User: How can a small binder grip a surface where greasy and charged side chains sit close together? The target is an ABM domain-containing protein from the Bacteroidota/Chlorobiota group, and the site has aromatic and aliphatic residues set among lysines, an arginine and glutamates. The binder is a nanobody.
Target sequence: MSIEYIRFKIGEEHQFNFVQAIREACKIIAAYPECLNYEIIQCEEDTTLFVWRIAWTSTDAHLNGFRKDKIFEPFYQLMQPFISFIQEMNHYNKIV
Starting nanobody: EVQLVESGGGLVQAGGSLRLSCVASGIGASVDQMAWYRQPPGNERDWVATILDEYTFYADSVKGRFTVSRDNAKNTLYLQMNSLEPEDTATYYCWDIRYLIWGQGTLVTVSS

Structure prediction before any mutation:
């Protein structure tokens, strides 16, 4: 199991559209068999910061499965306005 | 570390064409997952085009006029810009999606 961790910095003027896009994008990844679960959370201390946490069966299933599947095209179209606001995007192994 | 260097910018008349290049270098460099952005004078960066493996995506304002391509042997990303308009005047940046790295930019000025 691989945890994808995506940190965004989204100015207040963009947040409504960001949340709407994320809701639709989550419908797409939820339909993909190798996506195990997801959540999107907002920082209490700085409300411009968001984390999208996505559990994949493996890093390979994300990068060589989902990213190369035709379902990725509508996902990218939804997310592309916000991709340049990413501050961190990595895969993590669960240690504890 | 990966570095990106854009080139090919310059002054062109409206209706003209330019080809921009972005050379990726360093350990792990590739041009498989890249984007072009532009920053008009006094404005925010706007998305132009993206290449993700076999997929290409374009902003509505450039569809049919701009084409993204790459040469993997040279680790070079290209942006072919045709039918240029004054509104295309901007500094153009390439961006590596995997590493979240920007190039330094190349200026394109389109005169009427």
């Amino acid at each position: 199991m691989s945890i994808e961790y995506i940190r965004f910095k989204i100015g207040e003027e963009h947040q409504f559209n960001f949340v709407q896009a994320i809701r639709e994008a989550c419908k797409i990844i939820a339909a993909y068999p190798e996506c195990l679960n997801y959540e999107i959370i907002q920082c209490e201390e700085d409300t411009t910061l968001f984390v999208w946490r996505i559990a994949w069966t493996s890093t390979d299933a994300h990068l060589n499965g989902f990213r190369k599947d035709k379902i990725f095209e509508p996902f990218y179209q939804l997310m592309q306005p916000f991709i340049s606001f990413i501050q961190e995007m990595n895969h993590y192994n669960k240690i504890v | 570390e990966v570095q990106l260097v854009e080139s090919g910018g310059g002054l062109v008349q409206a209706g003209g064409s330019l080809r921009l290049s972005c050379v990726a270098s360093g350990i792990g460099a590739s041009v498989d997952q890249m984007a072009w952005y532009r920053q008009p004078p006094g404005n925010e960066r706007d998305w132009v085009a993206t290449i993700l493996d076999e997929y290409t995506f374009y902003a509505d304002s450039v569809k049919g006029r701009f084409t993204v391509s790459r040469d993997n042997a040279k680790n070079t990303l290209y942006l072919q810009m045709n039918s240029l308009e004054p509104e295309d005047t901007a500094t153009y940046y390439c961006w590596d999606i995997r590493y979240l790295i920007w190039g330094q930019g190349t200026l394109v000025t389109v005169s009427s």

Advisor: The binder has to cover the nonpolar surface while giving the charged and polar groups suitable partners. Structures and outcomes here are all computed, not measured: they come from a model's rating of the interface. Numbering runs sequentially along each chain. In the starting pose, the nanobody's T50, L52, Y55 and F57 (CDR2) lie along the target helix holding F72, E73 and Y76, while W95 and L100 (CDR3) reach the target's I83, S84, I86 and E88.

User: The first trial combines Q33W in CDR1 with L100W in CDR3. How does this variant bind compared with the running best, which is the starting design?

Advisor: It is predicted to bind far more weakly, so the start remains the running best. Q33 had an H-bond to the target's R67, and L100 packed on I86 and E88. The model finds no trustworthy pose for the variant, so its new contacts can't be read. One or both bulky rings may simply be too large for their places.

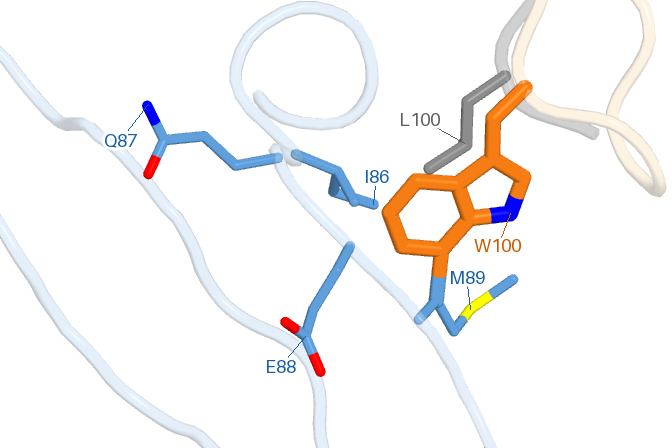
Close-up of L100W, with the old side chain gray, the new one orange and target residues I86, Q87, E88 and M89 blue. Only one of the repeated predictions is pictured each time, with dashes for its possible hydrogen bonds; the text follows the consensus of the predictions, so the two can differ.

User: Next come M34R in CDR1, E54P in CDR2 and I97F in CDR3. Do they confer improved recognition?

Advisor: Yes, recognition is predicted to improve, and all three mutations are carried forward. R34, like M34, has no steady target contact. P54 packs on the target's K68, which E54 did not. I97 only grazed M89, whereas F97 packs on Y76 and I83, probably because its larger aromatic ring covers more nonpolar surface. Y55 also gains an H-bond to the backbone of D69 and packing on F72. The trial can't divide the credit.

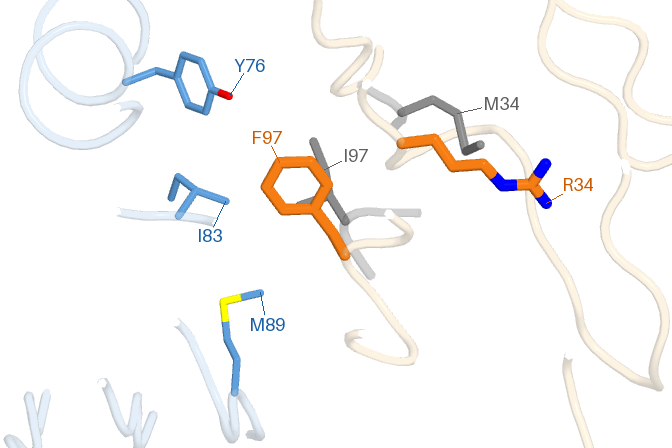
Close-up of I97F and M34R near target residues Y76, I83 and M89.

User: On that design, Y55H in CDR2 is paired with Y99H in CDR3. Does the variant lose affinity?

Advisor: No, it is predicted to gain affinity, and by a large margin; both mutations are kept. Y55 made H-bonds to the backbone of the target's K68 and D69 and packed on K68, F72 and E73. H55 keeps that packing, bonds to the backbone of R67 and D69, and adds an H-bond to E73. A polar histidine plausibly suits this acidic neighbor better. Residue 99 has no steady contact before or after, so its share is unknown.

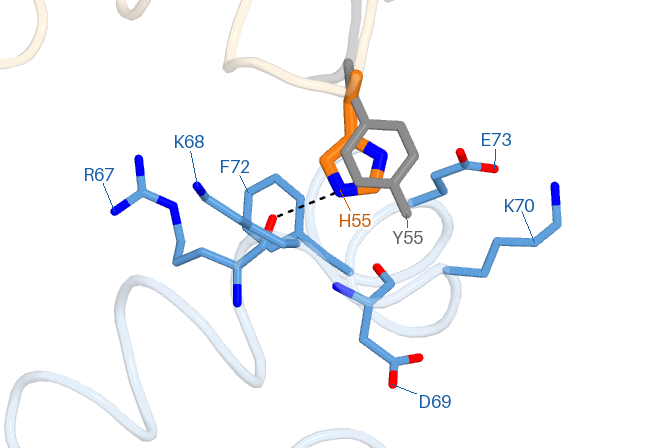
Close-up of Y55H beside target residues R67, K68, D69, K70, F72 and E73.

User: Now two CDR2 mutations, T50I and F57G. How does this variant compare with the running best?

Advisor: It is predicted to bind far more weakly, and the running best stands. T50 had an H-bond to the target's Y76 and packed on it; F57 packed on F72, E73 and Y76. The variant yields no reliable pose. Isoleucine can't replace the H-bond, and glycine has no side chain to replace the ring, so either loss could matter.

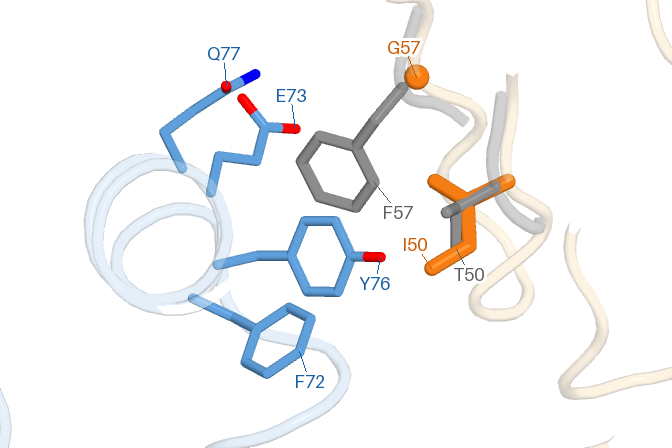
Close-up of F57G and T50I, laid onto the earlier design's pose, with target residues F72, E73, Y76 and Q77.

User: H55W is tried with F97L and L100G. Is recognition improved?

Advisor: No, recognition is predicted to worsen, and none of the three is kept. W55 keeps an H-bond to the backbone of the target's R67 but loses those to D69 and E73, while packing on K70, F72 and E73. L97 keeps I83 but not Y76, and G100 only brushes I86 and Q87. W95 gains packing on I86, and R98 a backbone-to-backbone H-bond with M89. The likely problem is lost side-chain coverage, though the three effects can't be separated.

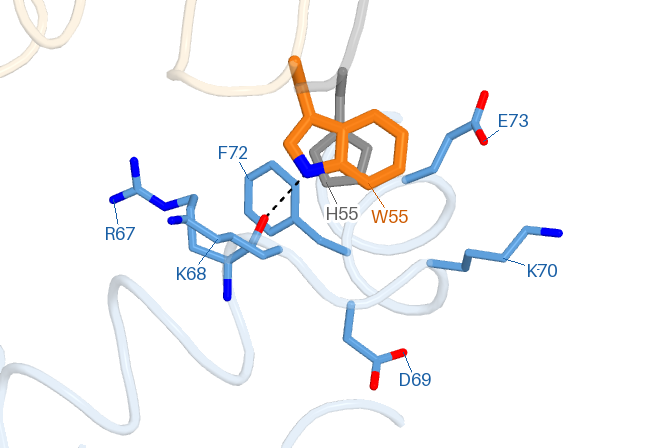
Close-up of H55W beside target residues R67, K68, D69, K70, F72 and E73.

User: What about L52G in CDR2 with F97Y and L100I in CDR3? Does this lose affinity?

Advisor: Yes, a large loss is predicted, and the running best is unchanged. L52 packed on the target's F72 and Y76; G52 touches nothing steadily, perhaps leaving a nonpolar gap. Y97 keeps Y76 and I83, adding packing on M89 and an H-bond to Y76. I100 keeps I86 and Q87 but drops E88. D53 even gains a salt bridge with K68, and H55 an H-bond to that residue's backbone, so the contacts don't fully explain the size of the drop.

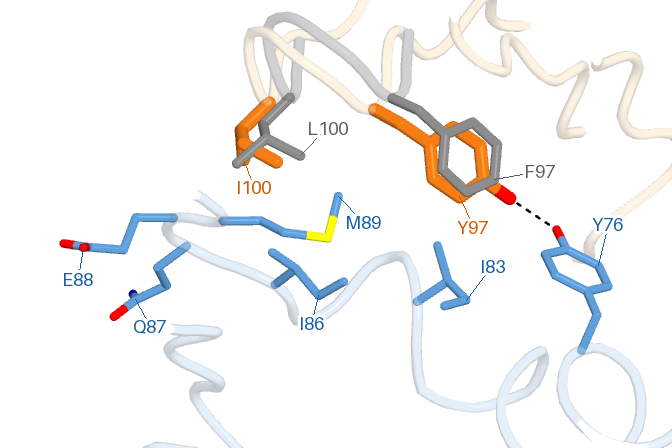
Close-up of L100I and F97Y near target residues Y76, I83, I86, Q87, E88 and M89.

User: The next trial places arginine at two positions, T50R and L100R. How does it bind relative to the running best?

Advisor: Far more weakly, by prediction; neither mutation is kept. T50 had its H-bond and packing at the target's Y76, and L100 packed on I86, Q87 and E88. Again the model reaches no dependable pose. Arginine is much larger than threonine and, unlike leucine, charged, so it may suit neither place.

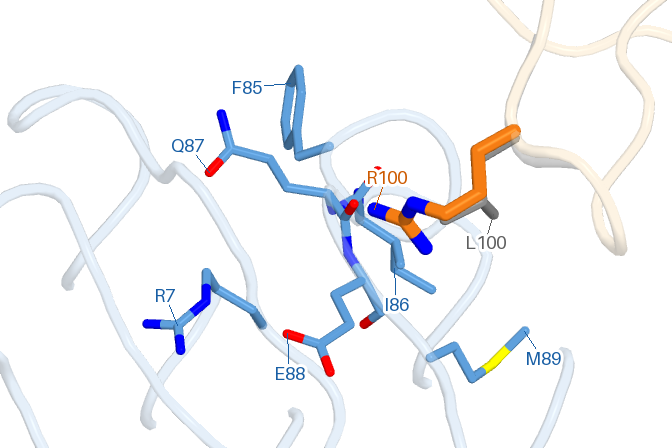
Close-up of L100R, laid onto the earlier design's pose, with target residues R7, F85, I86, Q87, E88 and M89.

User: P54E and F97I put the starting residues back at two positions. Does that improve recognition?

Advisor: No, recognition is predicted to worsen, so P54 and F97 stay. E54 loses the packing on the target's K68. I97 only skims I83 and M89, where F97 packed on Y76 and I83; its smaller side chain probably covers less. R98 gains H-bonds to N90 and the backbone of M89, but H55 loses its bond to the backbone of D69. The two changes remain entangled.

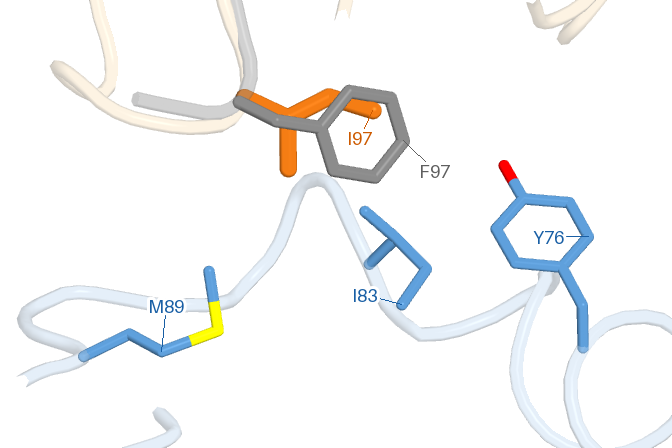
Close-up of F97I near target residues Y76, I83 and M89.

User: F97I returns, this time with T50V. Is affinity lost?

Advisor: Yes, a large loss is predicted, and the running best holds. No pose is firm enough to show what V50 or I97 touches. What is at stake is T50's H-bond to the target's Y76 and F97's packing on Y76 and I83. Valine is close to threonine in size but lacks the hydroxyl, so the missing H-bond is a reasonable suspect.

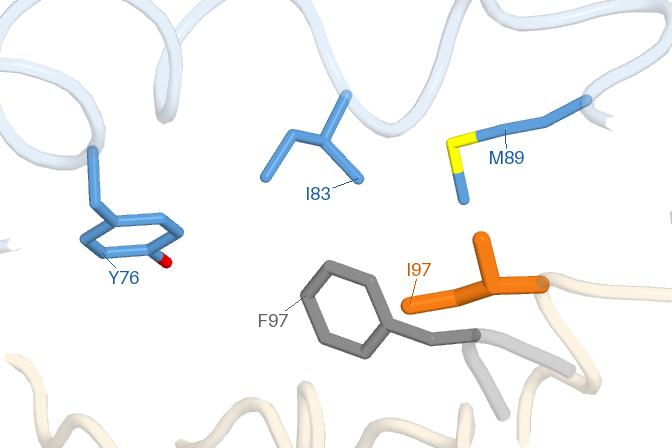
Close-up of F97I with target residues Y76, I83 and M89.

User: T50V is also tried with F57I. How does that pair compare with the running best?

Advisor: It is predicted to bind far more weakly, and neither mutation is adopted. The model can't place this variant convincingly either. T50's H-bond to the target's Y76 is again at risk, as is F57's packing on F72, E73 and Y76. Isoleucine is nonpolar but not aromatic, which may not be enough beside those residues.

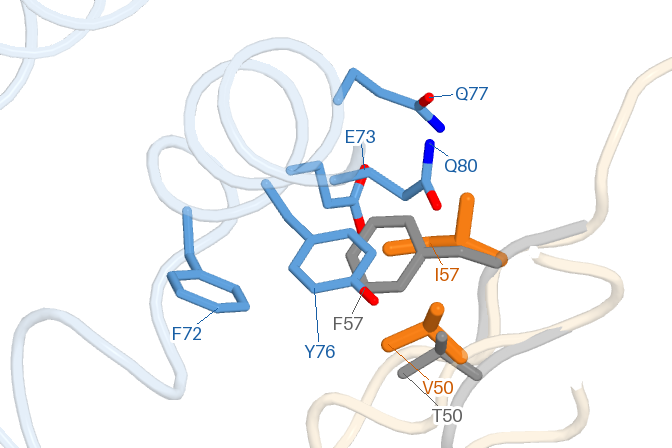
Close-up of F57I and T50V, laid onto the earlier design's pose, with target residues F72, E73, Y76, Q77 and Q80.

User: Does L52P with F97Y improve recognition?

Advisor: No, recognition is predicted to be much worse, and the running best remains. P52 packs on the target's F72 but no longer on Y76. Y97 packs on R67, F72 and Y76, and its backbone H-bonds to R67. The pose shifts, costing T50 its H-bond to Y76 and H55 its bonds to the backbone of R67 and D69. Those polar losses fit the result, but which mutation causes them is unclear.

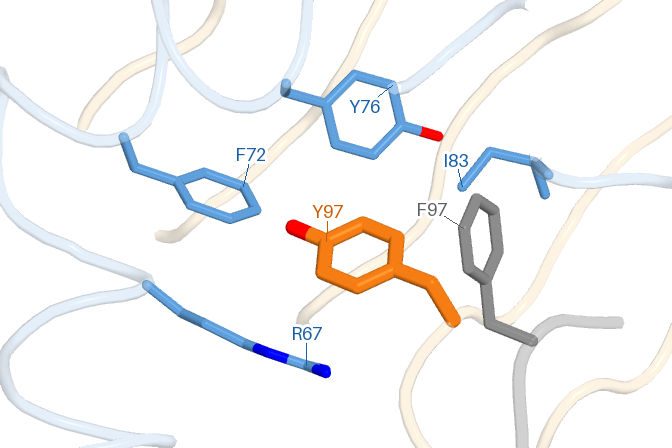
Close-up of F97Y with target residues R67, F72, Y76 and I83.

User: Next are T50S and D53I, both in CDR2. Does the variant lose affinity?

Advisor: No, affinity is predicted to be about the same; with no gain, the mutations are not carried forward. S50 keeps both the H-bond to the target's Y76 and the packing on it, probably because serine retains threonine's hydroxyl. I53 grazes K68 much as D53 did.

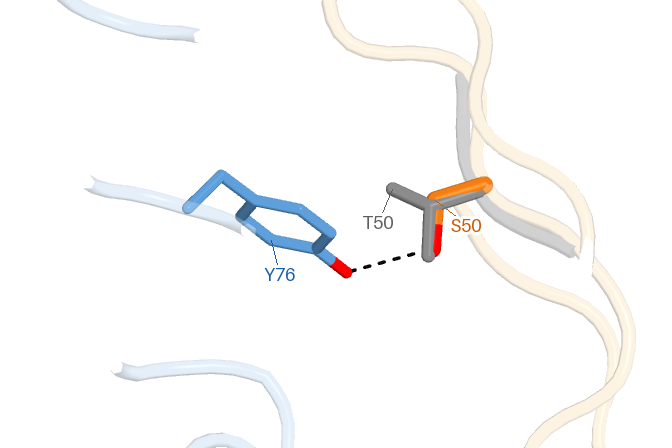
Close-up of T50S beside target residue Y76.

User: P54D, H55Y and W95M are combined. How does the variant bind against the running best?

Advisor: Far more weakly, according to the prediction, so all three are dropped. D54 loses the target's K68. Y55 is left with one H-bond, to the backbone of K68. M95 barely reaches I83, where W95 packed on I83 and S84; methionine's smaller, non-aromatic side chain may cover too little. L52 also loses Y76, and L100 loses Q87. New H-bonds from Y37 to Y76 and from E44 to H14 don't make up for this.

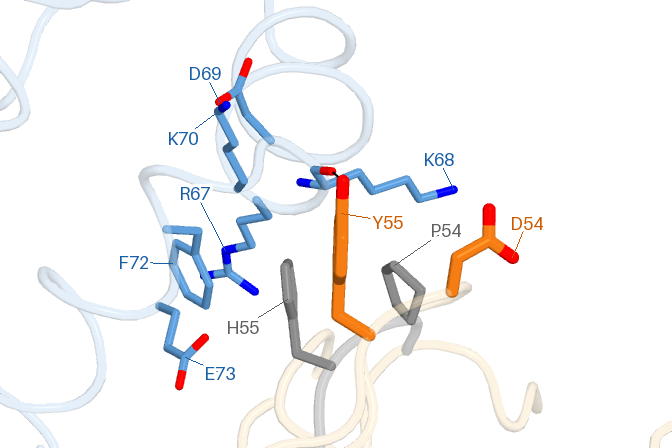
Close-up of H55Y and P54D with target residues R67, K68, D69, K70, F72 and E73.

User: Do D53H and L100D improve recognition?

Advisor: No, recognition is predicted to be much worse, and L100 and D53 stay. The binder settles in a different pose. H53 makes a backbone H-bond to the target's R67, but D100 has no steady contact, where L100 packed on I86, Q87 and E88. A charged aspartate is a poor match for nonpolar I86 and shares its charge with E88, which may be part of the trouble.

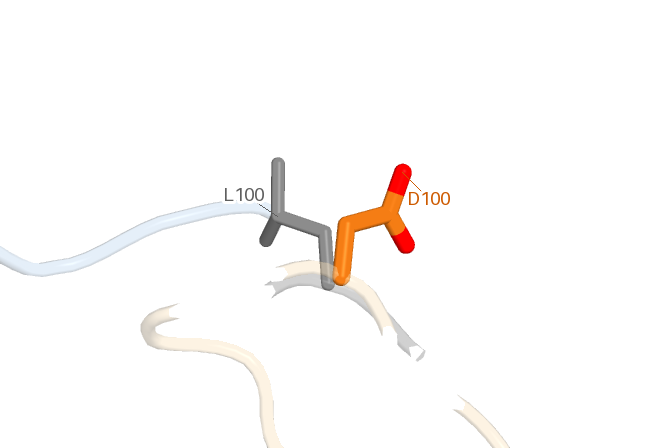
Close-up of L100D, with the earlier binder laid onto the new pose and no target residue close enough to be drawn.

User: R34M and H55Y restore the starting residues at 34 and 55. Is affinity lost?

Advisor: Yes, a loss is predicted, so R34 and H55 are retained. Neither R34 nor M34 touches the target steadily. Y55 packs on K68, F72 and E73 as H55 did, and H-bonds to the backbone of K68, D69 and K70, but the H-bond to E73 is gone. Losing that polar link to an acidic residue may explain the drop, though R34M could contribute.

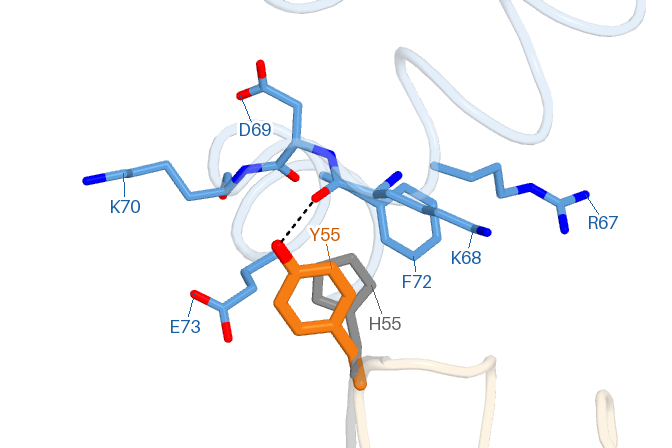
Close-up of H55Y beside target residues R67, K68, D69, K70, F72 and E73.

User: Now F57Y in CDR2 with F97E in CDR3. How does it compare with the running best?

Advisor: It is predicted to bind far more weakly, and the running best stands. Y57 still packs on the target's E73 and Y76 but loses F72. E97 forms a salt bridge with R67 and packs on I83 and M89, yet gives up Y76. H55 loses its H-bonds to E73 and the D69 backbone, and its packing on F72. The new salt bridge apparently can't repay these losses.

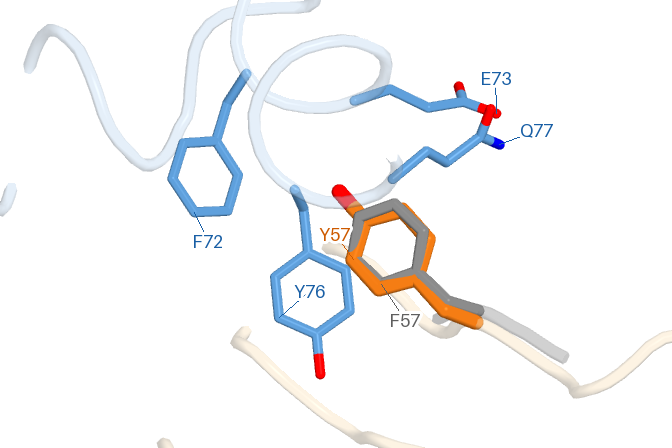
Close-up of F57Y with target residues F72, E73, Y76 and Q77.

User: Q33M in CDR1 is paired with L52T in CDR2. Does recognition improve?

Advisor: Yes, it is predicted to improve, and both mutations join the running best. In that design Q33 barely met the target's R67; M33 packs on F72 and Y76. L52 had packed on those same two residues, while T52 only brushes R67 and F72. Nonpolar M33 seems to take over the cover that L52 gives up. R98 also gains an H-bond to N90.

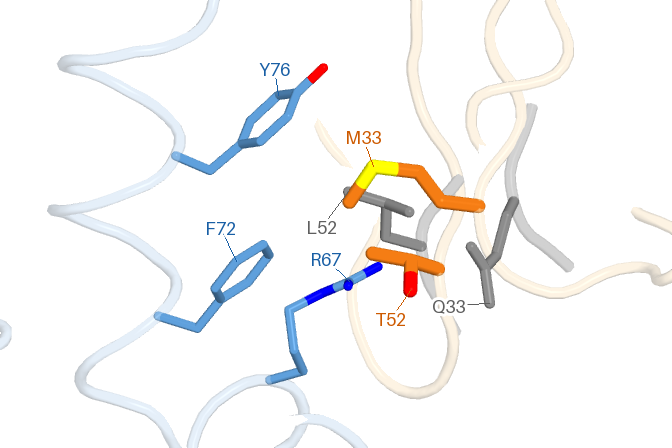
Close-up of L52T and Q33M near target residues R67, F72 and Y76.

User: Which design is the overall best, and what does this target want from a binder?

Advisor: The overall best is this last variant, predicted to bind far better than the start. It carries Q33M, M34R, L52T, E54P, Y55H, I97F and Y99H.
Final nanobody: EVQLVESGGGLVQAGGSLRLSCVASGIGASVDMRAWYRQPPGNERDWVATITDPHTFYADSVKGRFTVSRDNAKNTLYLQMNSLEPEDTATYYCWDFRHLIWGQGTLVTVSS

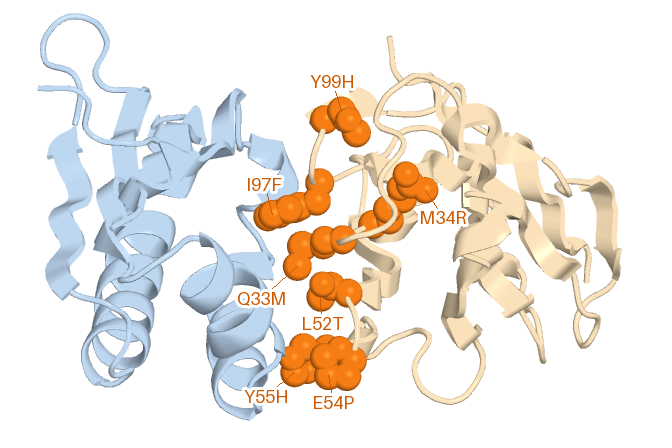
The whole final complex, target pale blue and binder pale orange, with the side chains that differ from the start as orange spheres.

The predictions favor a nonpolar center with polar contacts around it. On the binder, F57 and M33 cover the target's F72 and Y76, F97 packs on I83, and L100 lies against I86, Q87 and E88. Position 50 wants a small side chain with a hydroxyl: serine holds level with threonine, while variants with valine, isoleucine or arginine there all fall far behind. Position 55 favors histidine, which packs and H-bonds to E73; tyrosine and tryptophan appear only in losing combinations. P54 rests on K68, and glutamate or aspartate there loses that contact.

At the rim, the final model pairs the binder's D32 with R67 and D53 with K68, although D53I, tried with T50S, costs nothing noticeable. R98 reaches N90 and the backbone of M89.

The predictions advise against replacing L100: tryptophan, glycine, isoleucine, arginine and aspartate all appear in losing variants. They also favor keeping phenylalanine at 57 and 97, and caution against emptying position 52 unless a neighbor such as M33 covers the gap. Most of these mutations were tried in company, so the blame at any single position remains provisional. R34 and H99 belong to the best design, but their contacts don't show why they would help.